The nanobody covers a patch of β-strands and neighbouring loops on a HypC/HybG/HupF family hydrogenase formation chaperone from Mycobacterium sp., meeting it through CDR3.

Target sequence: MCLGIPGQVVRMLDGYNDQVALVDVVGEHRKVNVGMLPEETFAPGDWVIIHMGFVVEKTDKAGAEEAMAGLKLMGSGGGEPEGIN

Starting nanobody: QVQLVETGGGLVQAGGSLRLSCAASGRTSSIKRMAWFRQAPGTEREFVALINDEGDTKYADSVKGRFVISRDNDKNMAYLQMNSLKSEDTAIYYCGAAVTDSGYLSSDEEAYAYWGQGTQVTVSS

Co-folded model of the target and the binder:
Amino acid sequence: MCLGIPGQVVRMLDGYNDQVALVDVVGEHRKVNVGMLPEETFAPGDWVIIHMGFVVEKTDKAGAEEAMAGLKLMGSGGGEPEGIN
Amino acid sequence: QVQLVETGGGLVQAGGSLRLSCAASGRTSSIKRMAWFRQAPGTEREFVALINDEGDTKYADSVKGRFVISRDNDKNMAYLQMNSLKSEDTAIYYCGAAVTDSGYLSSDEEAYAYWGQGTQVTVSS
């Protein structure tokens, strides 16, 4: 299982031989490498999972929401029922 | 994919009015924001106005109070009503569309994935 940061593709960036996308991550634009998935295509609006500056998975809105929920649980102490800060 | 076509440009006297239209086709349900930018010869493309899918708007200071952006979601249209036109408004006007779910009011052209070919507006004095 690959846990990463969900984002939404804004567009592919010119000048990077289709290797770099501009991705919206919680309202912030980041340049992200897509070269780990060479058989995939990426279009504006596509949902992706990002790990260490690379797209590692193409997903959908529901999968992105699941990934965000998982990150919040890990960030608040790995699933404690109370004390989520 | 989204295609955008601008219409309504032309020659108008200073102090006059024009209404630009932007027709969207294709995957129009994905459009979250529509915006107008403009570019005069020898300059960079500059933000004019935007409207998001909730109806919130933002304007460049240079057009505030003179231009009004609106959107008809049923017809997949955005409009720019331009009043009190000045010679400085002469430019090619471009319609842009953004498809990310983020609700911020970004005036950065990089946030817009789709563009039309533009329509010329010329304001004579």
């Amino acid at each position: 299982m690959c846990l990463g940061i969900p984002g939404q593709v804004v567009r592919m960036l010119d000048g990077y031989n289709d290797q770099v996308a501009l991705v919206d991550v919680v309202g912030e634009h980041r340049k992200v490498n897509v070269g780990m998935l060479p058989e995939e295509t990426f279009a504006p609006g596509d949902w992706v999972i990002i790990h260490m500056g690379f797209v590692v998975e193409k997903t959908d809105k529901a999968g992105a929401e699941e990934a965000m929920a998982g990150l919040k649980l890990m960030g608040s102490g790995g699933g404690e029922p109370e004390g989520i800060n | 994919q989204v295609q955008l076509v601008e219409t309504g440009g032309g020659l108008v006297q200073a102090g006059g009015s024009l209404r630009l239209s932007c027709a969207a086709s294709g995957r129009t349900s994905s459009i979250k924001r529509m915006a107008w930018f403009r570019q005069a010869p020898g300059t960079e493309r500059e933000f004019v106005a935007l409207i998001n899918d909730e109806g919130d708007t933002k304007y460049a200071d240079s057009v505030k109070g003179r231009f009004v952006i609106s959107r008809d979601n049923d017809k997949n249209m955005a409009y720019l009503q331009m009043n009190s036109l000045k010679s400085e408004d002469t430019a090619i006007y471009y319609c842009g569309a953004a498809v990310t779910d983020s609700g911020y009011l970004s005036s950065d052209e990089e946030a817009y994935a789709y563009w039309g070919q533009g329509t010329q507006v010329t304001v004579s004095s």

Residues are numbered sequentially along each chain, not by an antibody scheme, and every substitution is in the binder. All structures and changes in binding here are computed, not measured.

The first design is V99D+Y104E+Y114M. Binder V99 and Y114 rest against target P44, and Y104 lies on target G27. Predicted affinity falls sharply, and no reliable pose emerges. A charge and the loss of an aromatic ring may spoil the nonpolar cover over the proline.

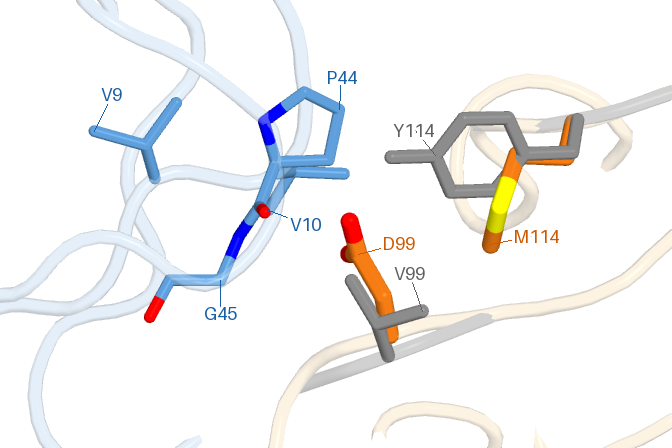
V99D+Y114M laid onto the earlier pose near target V9, V10, P44 and G45, with old side chains gray, new ones orange and target residues blue. Throughout, dashed lines are the polar contacts of just the one model drawn; the text counts only contacts that most of the models share.

T100H+S102N is also made from the start. T100 contacts target Q8, V10 and D24, while S102 grazes target D24 and G27. This design is predicted to bind more weakly. Its placement is uncertain, so contacts cannot explain the loss.

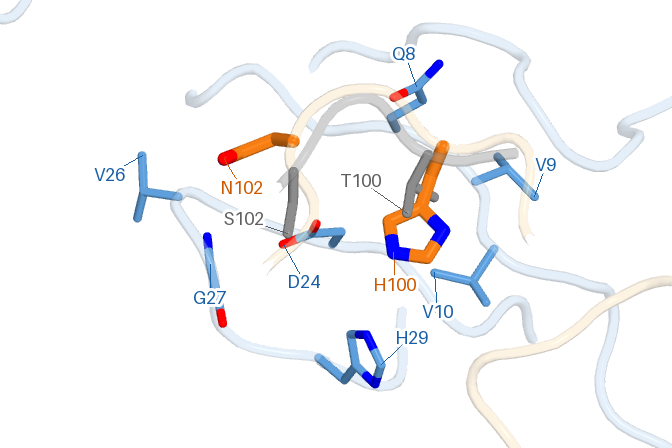
T100H+S102N beside target Q8, V10, D24 and G27.

S102P+Y104R replaces the same serine and the tyrosine over target G27. Predicted affinity drops below that of the start. There is no dependable pose, though proline could restrict the loop's shape.

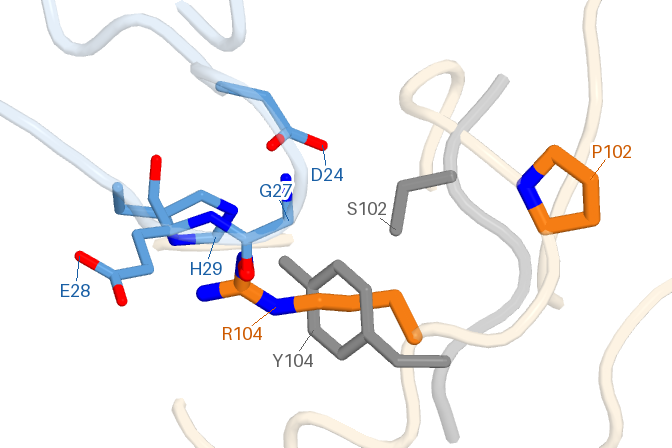
S102P+Y104R near target D24, G27, E28 and H29.

T100Q+Y104E changes the threonine on target Q8, V10 and D24 and the tyrosine on target G27. Predicted affinity rises, making this the best design so far. Q100 keeps the threonine's partners. E104 lies against target H29 and hydrogen-bonds to it, which may outweigh sitting near the like charge of target D24. Both substitutions carry forward, their separate effects unknown.

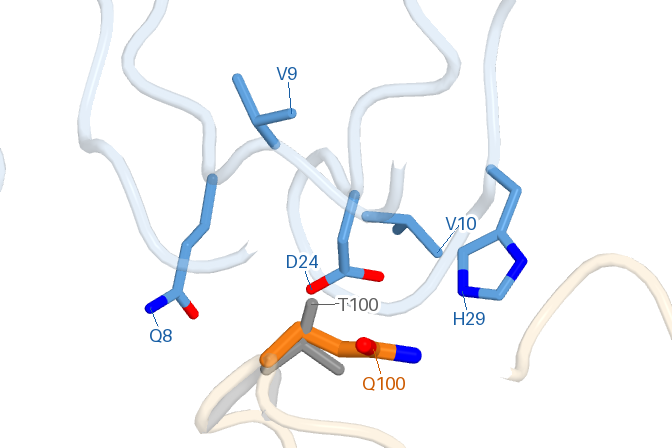
T100Q with target Q8, V10 and D24.

Next comes D101E+L105K. D101 has a backbone hydrogen bond to target Q8, touches Q8 and W47, and forms a salt bridge with target K61; L105 has no lasting contact. The design is predicted to bind much more tightly, and both substitutions are kept. E101 retains the hydrogen bond and salt bridge and now lies against K61 as well as W47. K105 pairs with the charge of target E28 and rests on target H29. Elsewhere, binder E104 settles on G27, binder E110 gains packing and a hydrogen bond with H29, and Q100 leaves D24. Glutamate's extra reach and a newly engaged position 105 may both contribute.

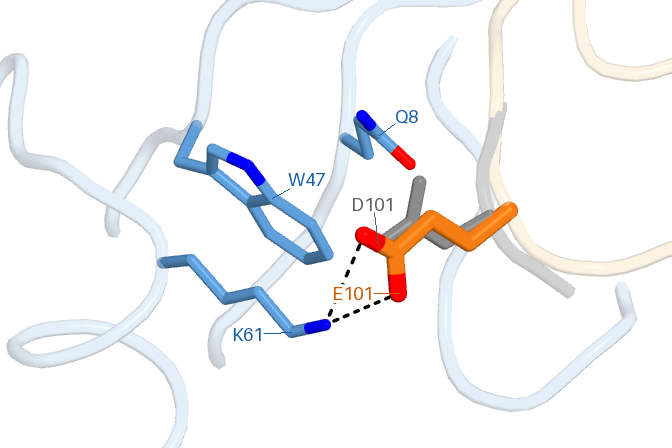
D101E with target Q8, W47 and K61.

A111I+Y114I alters an alanine that brushes target V10 and H29 and the tyrosine on target P44. Predicted affinity falls steeply against the best design so far. No trustworthy pose is found; isoleucine may crowd position 111 or cover the proline less well than a flat ring.

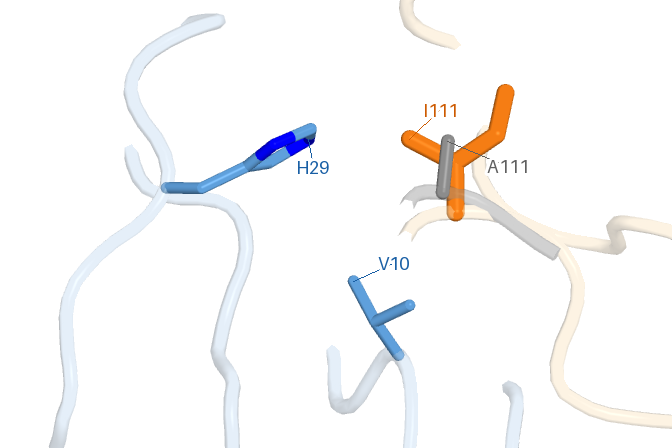
A111I beside target V10 and H29.

A111Y+Y114L revisits those positions, by target V10 and H29 and on target P44. Much weaker binding is predicted, again without a settled pose. Added bulk at 111 and the missing ring at 114 remain plausible but inseparable causes.

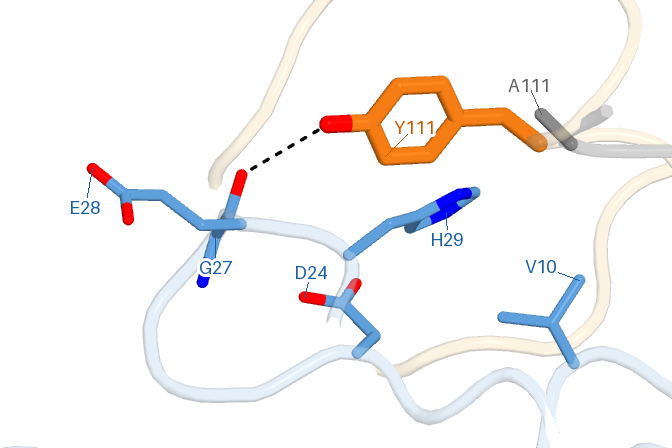
A111Y near target V10, D24 and H29.

E101F+K105T+Y112N replaces the salt-bridge partners of target K61 and E28, plus a tyrosine that skims target R11. There is a large fall in predicted affinity. The binder cannot be placed with confidence, and removing both charge pairs is one likely reason.

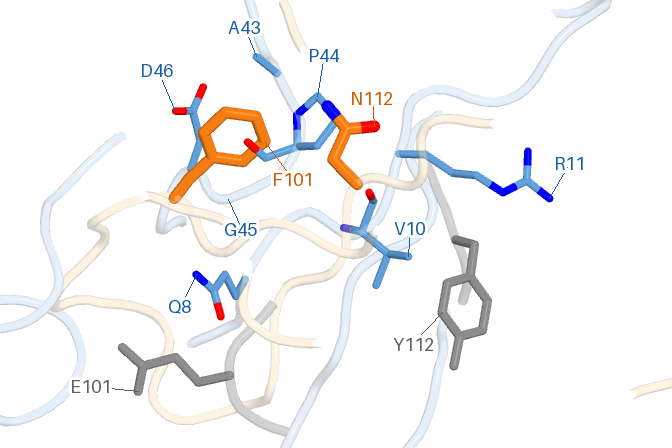
E101F+Y112N laid onto the earlier pose near target Q8, R11 and P44.

In E104A+K105H+A111S, the outgoing glutamate lies on target G27, the lysine meets target E28 and H29, and the alanine lightly touches target V10 and H29. Predicted affinity rises, and this becomes the best design so far. A104 still covers G27. H105 gives up the salt bridge, hydrogen-bonds to the G27 backbone and stays against H29, while S111 remains marginal. The new hydrogen bond, or less negative charge near target D24 and E28, could account for the gain.

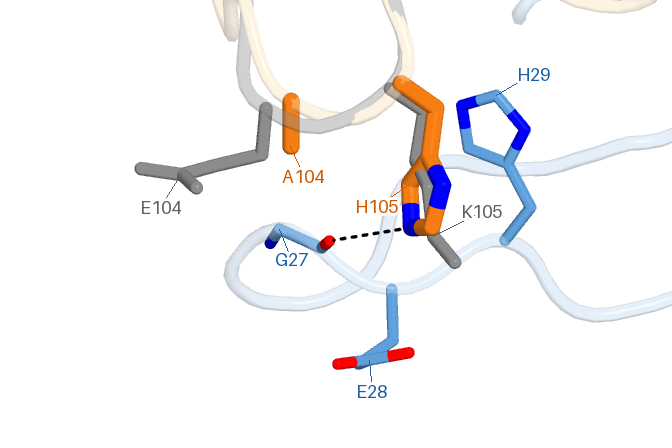
E104A+K105H with target G27, E28 and H29.

E101S+A104F exchanges the glutamate at target Q8, W47 and K61 and the alanine on target G27. The result is predicted to bind far more weakly. S101 keeps only the backbone hydrogen bond to Q8, and F104 gains no partner beyond G27. Losing the W47 and K61 contacts seems the likelier cause.

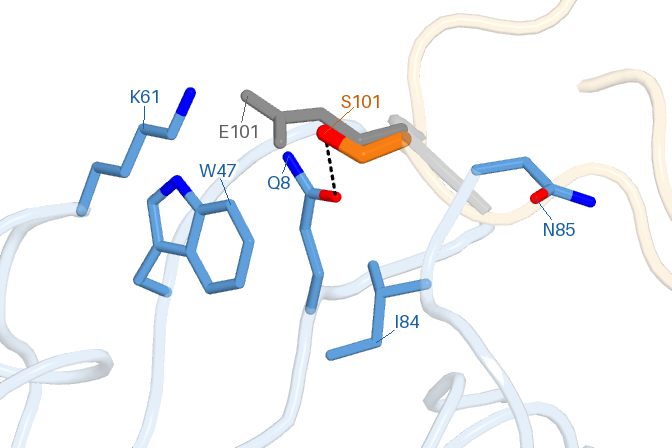
E101S beside target Q8, W47 and K61.

S102D+S111T+Y112N changes residues with only glancing contacts: S102 with target D24 and G27, S111 with V10 and H29, and Y112 with R11. Predicted affinity drops heavily, leaving no credible pose. D102 might be repelled by D24, or the old residues might support the loop's shape.

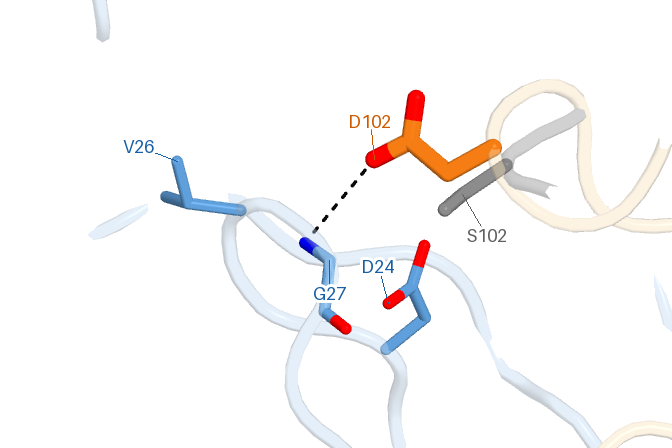
S102D near target D24, V26 and G27.

E101Y+S102Y+H105K replaces the glutamate at target Q8, W47 and K61, the serine near D24 and G27, and the histidine on G27 and H29. Predicted binding is much weaker. Y101 preserves the backbone hydrogen bond and packing but has no salt bridge. Y102 spreads over target D24, V26, G27 and P81, K105 pairs with E28, and binder Q100 regains D24. The added contacts apparently cannot make up for losing the K61 charge pair and the G27 hydrogen bond.

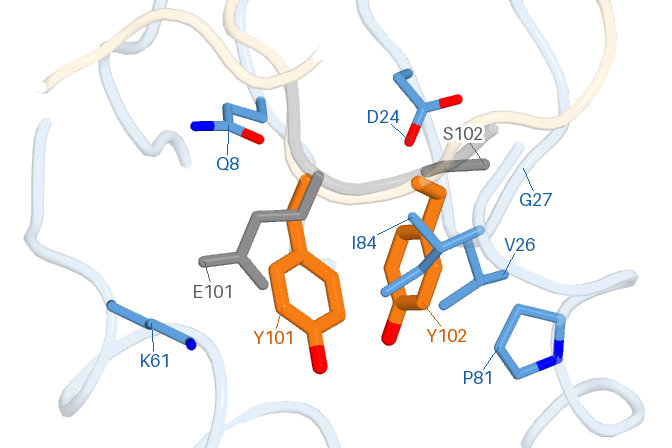
E101Y+S102Y near target Q8, D24, K61 and P81, with the old binder laid onto the new pose.

E101R+A104D acts on the partner of target K61 and the alanine over target G27. Predicted affinity falls a long way. The pose is unresolved, but repulsion is plausible, since arginine would face K61 and aspartate would lie near the target's acidic D24.

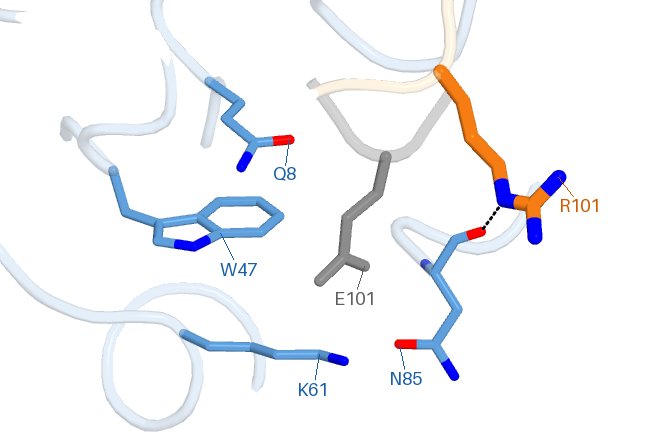
E101R with target Q8, W47 and K61.

E101D+H105L swaps the glutamate against target W47 and K61 and the histidine on target G27 and H29. This design is predicted to bind much more weakly. D101 keeps the salt bridge but no longer packs against K61, and L105 finds no steady partner. Binder A104 loses G27 and binder E110 loses its packing on H29, although Q100 regains D24. Restoring these starting residues appears to loosen their neighbours too.

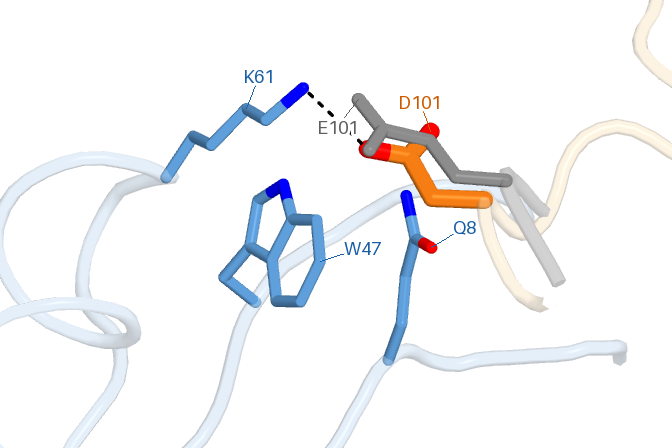
E101D with target Q8, W47 and K61.

S111N+Y112E changes the serine at the edge of target V10 and H29 and the tyrosine just reaching target R11. Predicted affinity declines sharply, with no reliable placement. Such faint original contacts do not explain the loss.

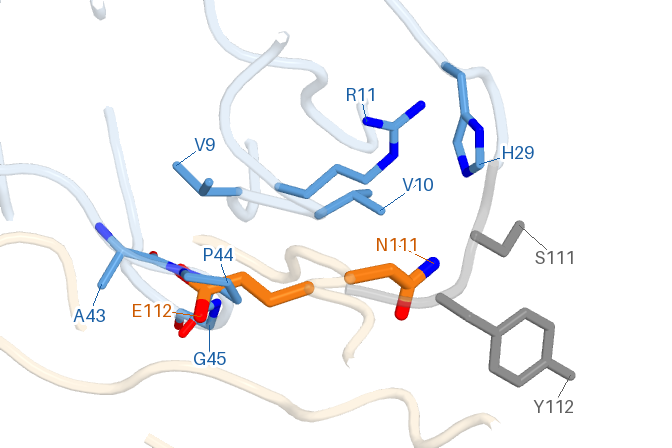
S111N+Y112E laid onto the earlier pose near target V10, R11 and H29.

S102G+Y112R replaces the serine grazing target D24 and G27 and that same tyrosine by target R11. Far weaker binding is predicted, and the pose is uncertain. Glycine may make the loop too flexible. Every design that replaces Y112 fares badly, whatever the new charge, which suggests a structural role, though none changes it alone.

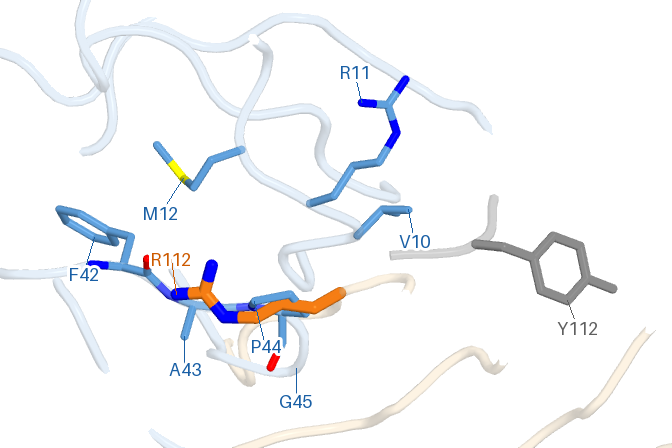
Y112R near target V10, R11 and P44.

E101D+H105I+E110N alters the glutamate on target W47 and K61, the histidine on G27 and H29, and binder E110, which touches target L22 and H29, hydrogen-bonds to H29 and has a backbone hydrogen bond to R11. Predicted affinity falls. D101 holds the salt bridge without packing against K61, and I105 touches H29 but lacks the G27 hydrogen bond. N110 keeps the backbone bond and adds a hydrogen bond to R11, yet leaves L22 and H29. The losses probably outweigh that addition.

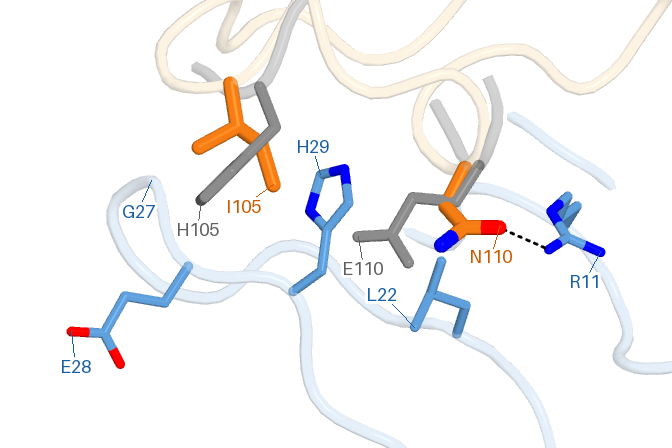
H105I+E110N with target R11, L22, G27 and H29.

The best design overall is T100Q+D101E+Y104A+L105H+A111S, which has a confidently modelled interface and is predicted to bind much more tightly than the start.

Final sequence: QVQLVETGGGLVQAGGSLRLSCAASGRTSSIKRMAWFRQAPGTEREFVALINDEGDTKYADSVKGRFVISRDNDKNMAYLQMNSLKSEDTAIYYCGAAVQESGAHSSDEESYAYWGQGTQVTVSS

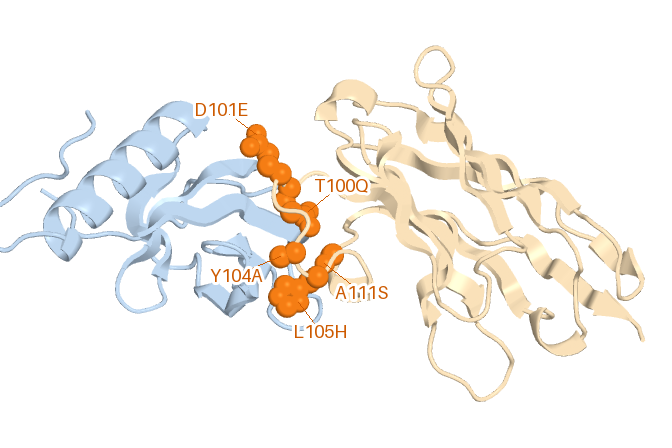
The whole final complex, with the target pale blue, the binder pale orange and side chains that differ from the start as orange spheres.

Against this target, the predictions favor glutamate at binder position 101, long enough to lie against target W47 and K61 while pairing with the lysine's charge. At 105 they favor a side chain that both rests on target H29 and makes a polar contact, with histidine doing best alongside a small A104 and S111. Binder Q100 covers target Q8 and V10, binder E110 engages target R11, L22 and H29, and binder V99, A113 and Y114 give target P44 a largely nonpolar cover.

Because substitutions always come in groups, the warnings are inferences. The predictions disfavor shortening the acid at 101 or removing its charge, aliphatic residues at 105, anything larger than serine at 111, and replacing S102, Y112 or Y114. Extra contact area alone does not ensure higher predicted affinity.